Mutations in an antibody Fv modelled against a RidA family protein

The starting design was an antibody Fv whose heavy chain (HC) and light chain (LC) sat on a patch of helices and loops of a RidA family protein from Sphingomonadales. All structures and effects on binding were computed predictions, best read as plausible estimates, and none was measured.

Target sequence: MAALVGALGLSAGAWAGPVEYYPTGAPPSARPFSEAVRVDDILYLSGEIGTTESGALASGGLPGEARQVMENIGAKLRKRGLGFDDVFKCTVMLADITRWAEFNAVYINYFKPGRLPARSAFGANGLALGAAVELECSAKFPD

Starting design: VH: QVQLVESGGGLVKPGGSLRLSCAASGFTFSSYFMTWIRQAPGQGLEWVSYINMFGDETYYADSVKGRFTISRDNAKNSLFLQMNSLRVEDTAVYYCARDGGSRGYDVWGQGTTVTVSS VL: DIQMTQSPSSLSASVGDRVTITCRASQSISFFLNWYQQKPGKAPKLLIYAADILKSGVPSRFSGSGSGTDFTLTISSLQPEDFATYYCQQSWYTPPWTFGQGTRLEIK

The predicted pose of the binder on its target:
Amino acid sequence: MAALVGALGLSAGAWAGPVEYYPTGAPPSARPFSEAVRVDDILYLSGEIGTTESGALASGGLPGEARQVMENIGAKLRKRGLGFDDVFKCTVMLADITRWAEFNAVYINYFKPGRLPARSAFGANGLALGAAVELECSAKFPD
Amino acid sequence: QVQLVESGGGLVKPGGSLRLSCAASGFTFSSYFMTWIRQAPGQGLEWVSYINMFGDETYYADSVKGRFTISRDNAKNSLFLQMNSLRVEDTAVYYCARDGGSRGYDVWGQGTTVTVSS
Amino acid sequence: DIQMTQSPSSLSASVGDRVTITCRASQSISFFLNWYQQKPGKAPKLLIYAADILKSGVPSRFSGSGSGTDFTLTISSLQPEDFATYYCQQSWYTPPWTFGQGTRLEIK
């Protein structure tokens, strides 16, 4: 009775926080997904393609799009007070898997030595807007 | 309270050796990458060395490669810098710092002074 | 190596002034830029990371801005305790992680 109130009411910090949904800023009919979702201390980002502020794919082929993808993810992380050192998992989707090394040459520059996330990479039949690459990452909030 | 405390500085002749220590308290030391930074008299700050949380990956500035060795003992919450073949240009205050990655160096010790002189 | 150039090298200002310190990277570093404050005889203290995020406990009169190659530290209303040397530092991905040469902020 008193222990229950103390365990639940006074120690609200013992409860997992609610799931927080961070919107894209677009109507759901245009973008039927969140920009990111926080569950406890984990941030799940939606996949990013290499679109600039204009909405067009960045120029320069795969390297240019990859750079823009990394910048877009960085911006989304930063909105939540996070950086690439907080990223623990990424999934790489390439329109042409044979260009994996070319993507890696850009990607590696965003992680400090010894702080690389776990990663899967694979080829896809096609990506939105005809993108050359899409990258999905998840990060952990520091305590 | 989160704290780093350096020790082991002193006066040493060129070609000599010193071992710096950094004692950590108030945080989970084994969860952080650690870094040594130095500042020569009247000069700016220079990154020296970086070590992962397990102590099995280490990185060095070109100016100290082959002469300095960073290490850690997580059981003792301690970071070390073994400095060999010291040169006059190694004269500096040496700081240990907690490496927050994208959050910068968020905890610094007070520094320990190394003077390399004949 | 990425060179970080601060401007000005020194600055005299009065309490209450708005001051601006700039930092330029020799290549794009996105938002991977930190600002530190150092008082004589003391260790540096982190003020801002990721270009514009204040470290916990740093007064709100400090702000950062910029991305890419050009960055700015602003103190909106200078206080007596703000007279110090300020360093920018790039935290781009590969070492070495270099600092600017410093900006000495002095009382006028």

Numbering is sequential along each chain, and residues without an HC or LC label belong to the target. In the third HC binding loop (CDR-H3), HC D99 formed salt bridges with K112 and R115, and HC R103 with D86. Aromatic side chains from both chains surrounded the stretch from N109 to R115, while LC F31 and LC D52 met R78. This design was the first reference, the running best on which each trial was built and against which it was judged.

In trial 1, LC W92Y in CDR-L3 scored below the reference. The tryptophan had rested against Y110, and the variant could not be placed reliably on the target. The smaller ring may have covered that residue less well.

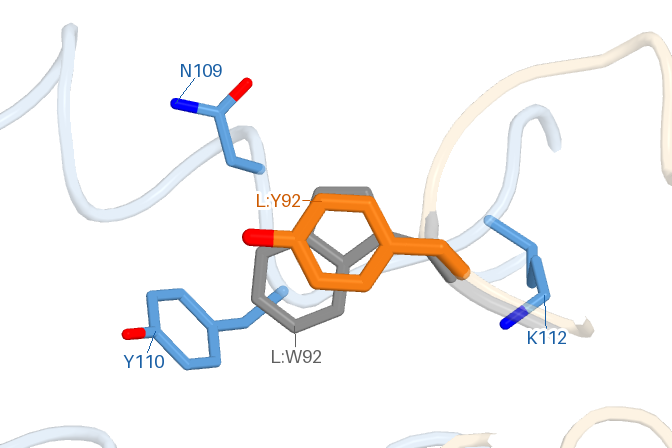
LC W92Y beside N109, Y110 and K112, with the old side chain gray, the new one orange and target residues blue. Dashes in these pictures mark polar contacts in a single prediction; the discussion ignores those that don't recur across predictions.

Trial 2, HC R103P in CDR-H3, gave a poorer predicted binder. The arginine had paired with D86 and hydrogen-bonded to the G81 backbone. No dependable binding mode emerged, but a proline side chain can supply neither interaction and also restricts the loop.

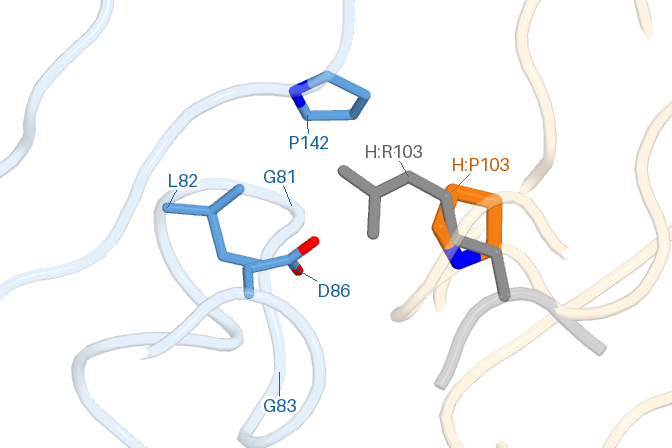
HC R103P with G81, D86 and P142.

With LC Y93W in trial 3, the modelled interface deteriorated. This CDR-L3 tyrosine had lain against N109, Y110 and F111. The new contacts were uncertain, though the bulkier indole possibly fitted that surface less well.

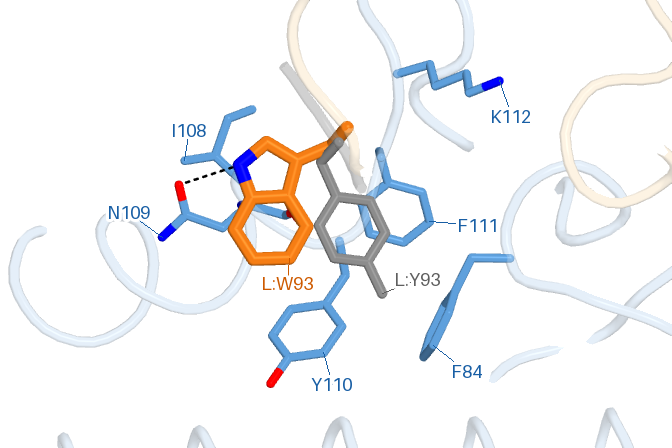
LC Y93W with F84 and the stretch from I108 to K112.

Trial 4 introduced HC G101S, which scored below the reference. The CDR-H3 glycine had only grazed D85, K112 and R115, and the variant's placement was unresolved, so contacts did not explain the result. The loop may have needed glycine's small size or backbone freedom.

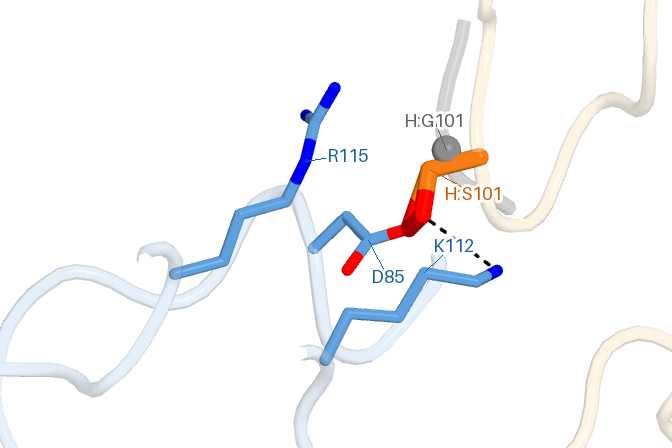
HC G101S near D85, K112 and R115.

Trial 5 combined LC D52E with LC Y93L and produced a poorer predicted binder. The first mutation lengthened the CDR-L2 side chain paired with R78, and the second removed the ring lying along N109 to F111. Their effects could not be separated, and the complex was too uncertain to interpret.

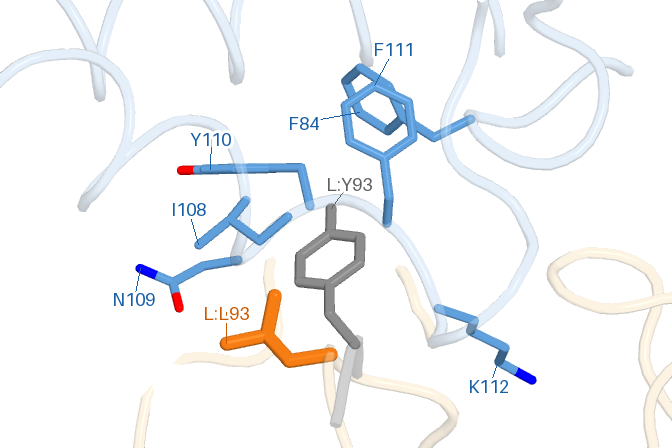
LC Y93L with F84, N109, Y110 and F111.

In trial 6, LC A50S and LC Y93I together scored below the reference. LC A50 had bonded to R78 through backbone, an interaction serine could in principle keep, whereas branched isoleucine could hardly mimic a flat ring. Without a trustworthy model of the variant, either mutation remained a possible cause.

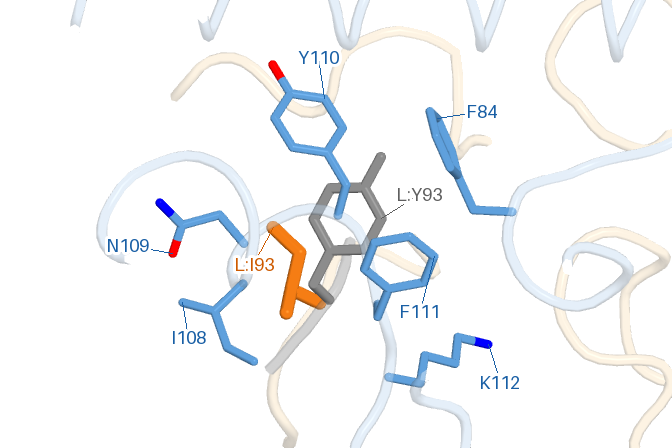
LC Y93I with F84, N109, Y110 and F111.

In trial 7, LC A50W in CDR-L2 scored far above the reference. The tryptophan kept the backbone hydrogen bond to R78 and added packing against G81, L82 and G83. Glycines leave a loop's backbone exposed, which probably offered a good surface for a broad, flat ring. Elsewhere, hydrogen bonds appeared from HC S102 to D85 and from LC S91 to K112. The bond from LC S30 to E71 was lost, as was the packing of HC S102 against D85 and HC R103 against P142. This variant became the reference.

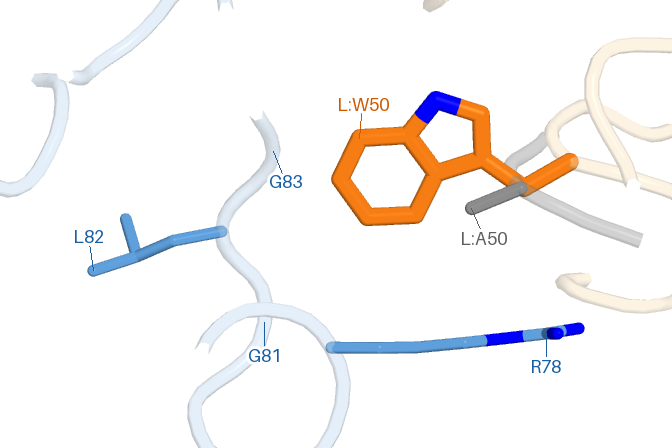
LC A50W with R78, G81, L82 and G83.

Trial 8 paired HC S102T with LC F32I, and the modelled interface improved. In CDR-H3, threonine retained both of serine's hydrogen bonds to D85 and added packing against it, plausibly through its extra methyl group. In CDR-L1, LC F32 had by then only brushed F84, and the isoleucine made no consistent target contact. K112 gained a backbone hydrogen bond with HC G101 and lost one with LC W92. Neither mutation could be credited alone, and both joined LC A50W in the new reference.

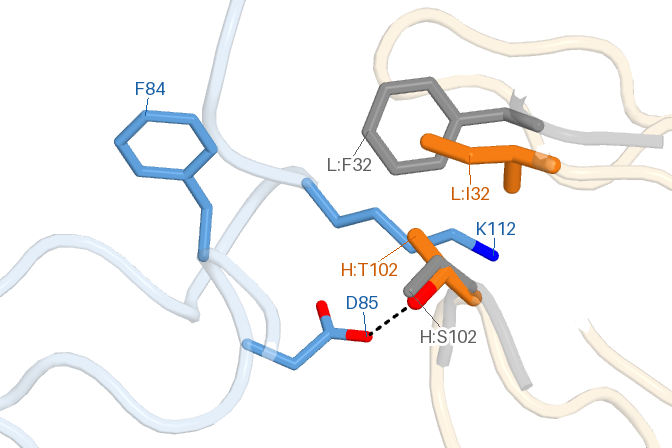
HC S102T and LC F32I with F84, D85 and K112.

Trial 9, HC R103K, gave a far poorer predicted binder. The salt bridge to D86 and the hydrogen bond to the G81 backbone both disappeared, leaving only glancing contact with G81, D85 and P142. Positive charge alone was apparently insufficient. Arginine's branched guanidinium group can engage two partners more readily than lysine's single amine, a reading consistent with the proline result.

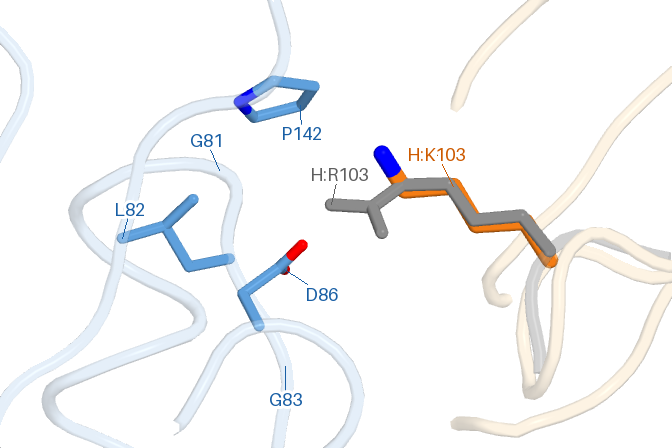
HC R103K with G81, D86 and P142.

In trial 10, HC R103K combined with LC W97T scored far below the reference. The CDR-L3 tryptophan had covered K112 and P113, which threonine was probably too small to do, although no reliable complex was obtained. Because the lysine alone had already been costly, the share due to LC W97T was unknown.

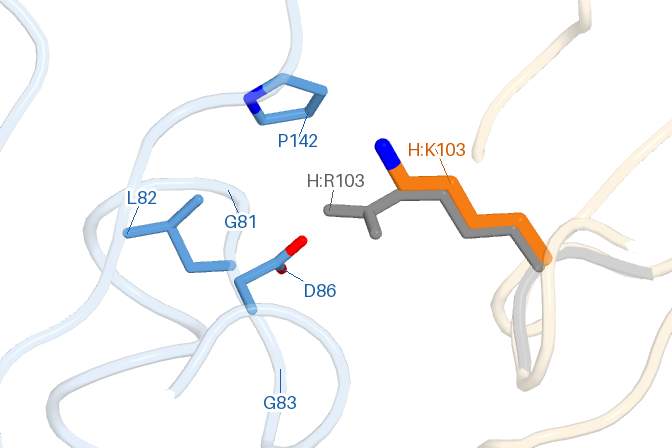
HC R103K with G81, D86 and P142, the variant superimposed on the earlier design's pose.

Trial 11 introduced HC F33G and LC Y93L, and the modelled interface deteriorated sharply. Two rings were removed at once: one in CDR-H1 that had lain against G114 and R115, and one that now contacted F84 as well as N109 to F111. The variant's position was uncertain, and lost packing at either site could have contributed.

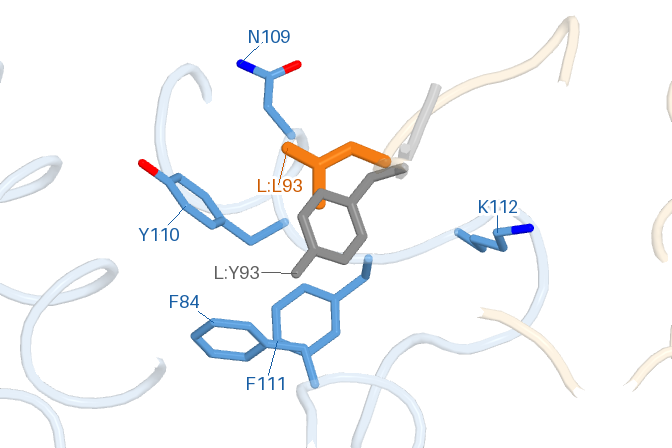
LC Y93L with F84 and N109 to K112, the variant overlaid on the earlier design's pose.

With LC S91T and LC Y93F, both in CDR-L3, trial 12 yielded a much poorer predicted binder. Phenylalanine kept the tyrosine's packing partners, but threonine lost serine's hydrogen bond to K112, and the backbone bond between HC G101 and K112 also vanished. This suggested a disturbance around K112, although a role for the missing tyrosine hydroxyl could not be excluded.

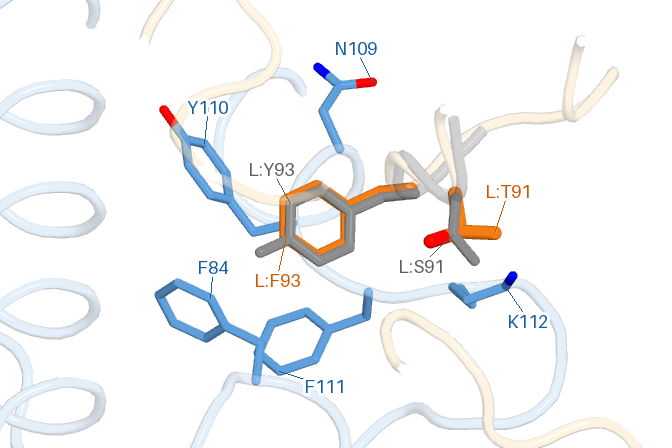
LC Y93F and LC S91T with F84 and N109 to K112.

Trial 13 joined HC G101S to the reversion LC W50A and scored far below the reference. The glycine had made a backbone hydrogen bond to K112, and the tryptophan had covered G81 to G83. The new contacts could not be established, but the result agreed with trials 4 and 7, which had separately favored glycine and tryptophan at these positions.

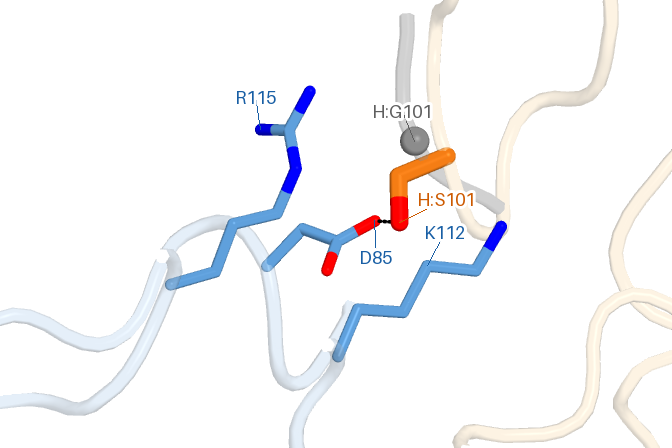
HC G101S with D85, K112 and R115.

In trial 14, HC Y50R and HC Y59H made the Fv a far poorer predicted binder. Both CDR-H2 tyrosines had leaned on P113. HC Y50 had also hydrogen-bonded to R115 and the P113 backbone, and HC Y59 to the G114 backbone. The variant had no well-defined placement. Disruption of this network, or added positive charge near R115, may have been responsible, but neither mutation was tested alone.

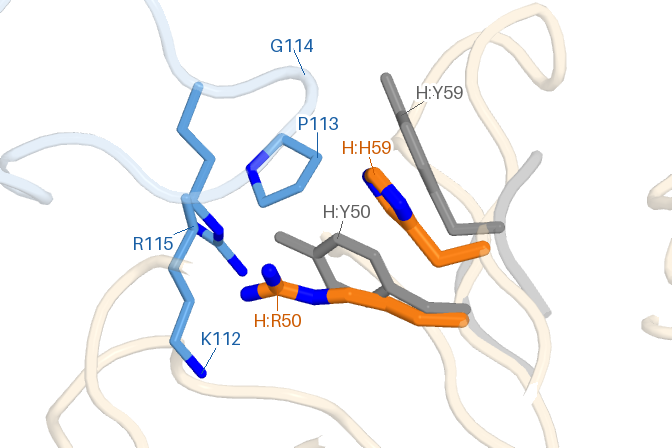
HC Y50R and HC Y59H with K112 to R115, the variant superimposed on the earlier design's pose.

With LC W50Q in trial 15, the modelled interface deteriorated greatly. The indole over G81, L82 and G83 was gone, and the glutamine's contacts could not be determined. Like alanine, this flexible polar side chain presumably lacked the flat surface that suited the loop.

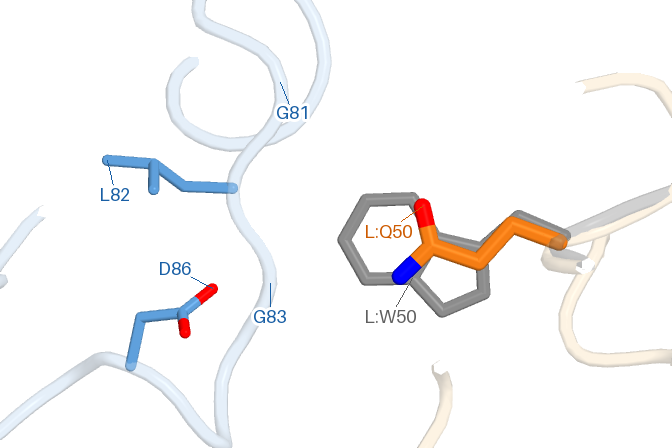
LC W50Q with G81, L82, G83 and D86, the variant overlaid on the earlier design's pose.

Trial 16 combined HC E57H with HC T102K and scored far below the reference. The CDR-H2 glutamate had scarcely reached G114, whereas the threonine had both hydrogen-bonded to D85 and packed against it. A long lysine may have spoiled that close fit despite its complementary charge, but the complex was unresolved and the two effects were inseparable.

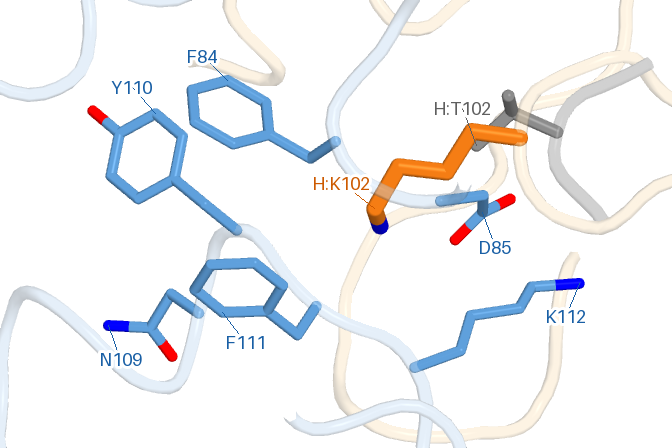
HC T102K with F84, D85 and N109 to K112.

The best design overall was that of trial 8, carrying LC A50W, HC S102T and LC F32I. It was a far better predicted binder than the starting design, and its interface was modelled with moderate confidence.

Final design: VH: QVQLVESGGGLVKPGGSLRLSCAASGFTFSSYFMTWIRQAPGQGLEWVSYINMFGDETYYADSVKGRFTISRDNAKNSLFLQMNSLRVEDTAVYYCARDGGTRGYDVWGQGTTVTVSS VL: DIQMTQSPSSLSASVGDRVTITCRASQSISFILNWYQQKPGKAPKLLIYWADILKSGVPSRFSGSGSGTDFTLTISSLQPEDFATYYCQQSWYTPPWTFGQGTRLEIK

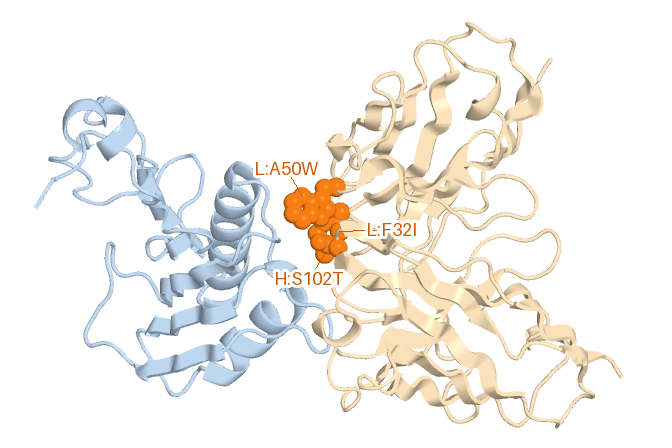
The final complex, with the target pale blue, the binder pale orange and side chains differing from the start as orange spheres.

For this target, the predictions most clearly favored a broad aromatic ring at LC 50, over G81 to G83, and arginine at HC 103, linking G81 and D86. Single mutations also supported keeping glycine at HC 101, tryptophan at LC 92 and tyrosine at LC 93. Paired mutations suggested, less firmly, small hydroxyl side chains facing the charged residues (HC T102 at D85, LC S91 at K112) and aromatic cover for K112 to R115 from HC F33, HC Y50, HC Y59 and LC W97. The salt bridges from HC D99 to R115 and LC D52 to R78 persisted but were not tested in isolation. The predictions disfavored removing well-packed rings, adding a side chain at HC 101, and treating similar residues, particularly lysine and arginine, as interchangeable.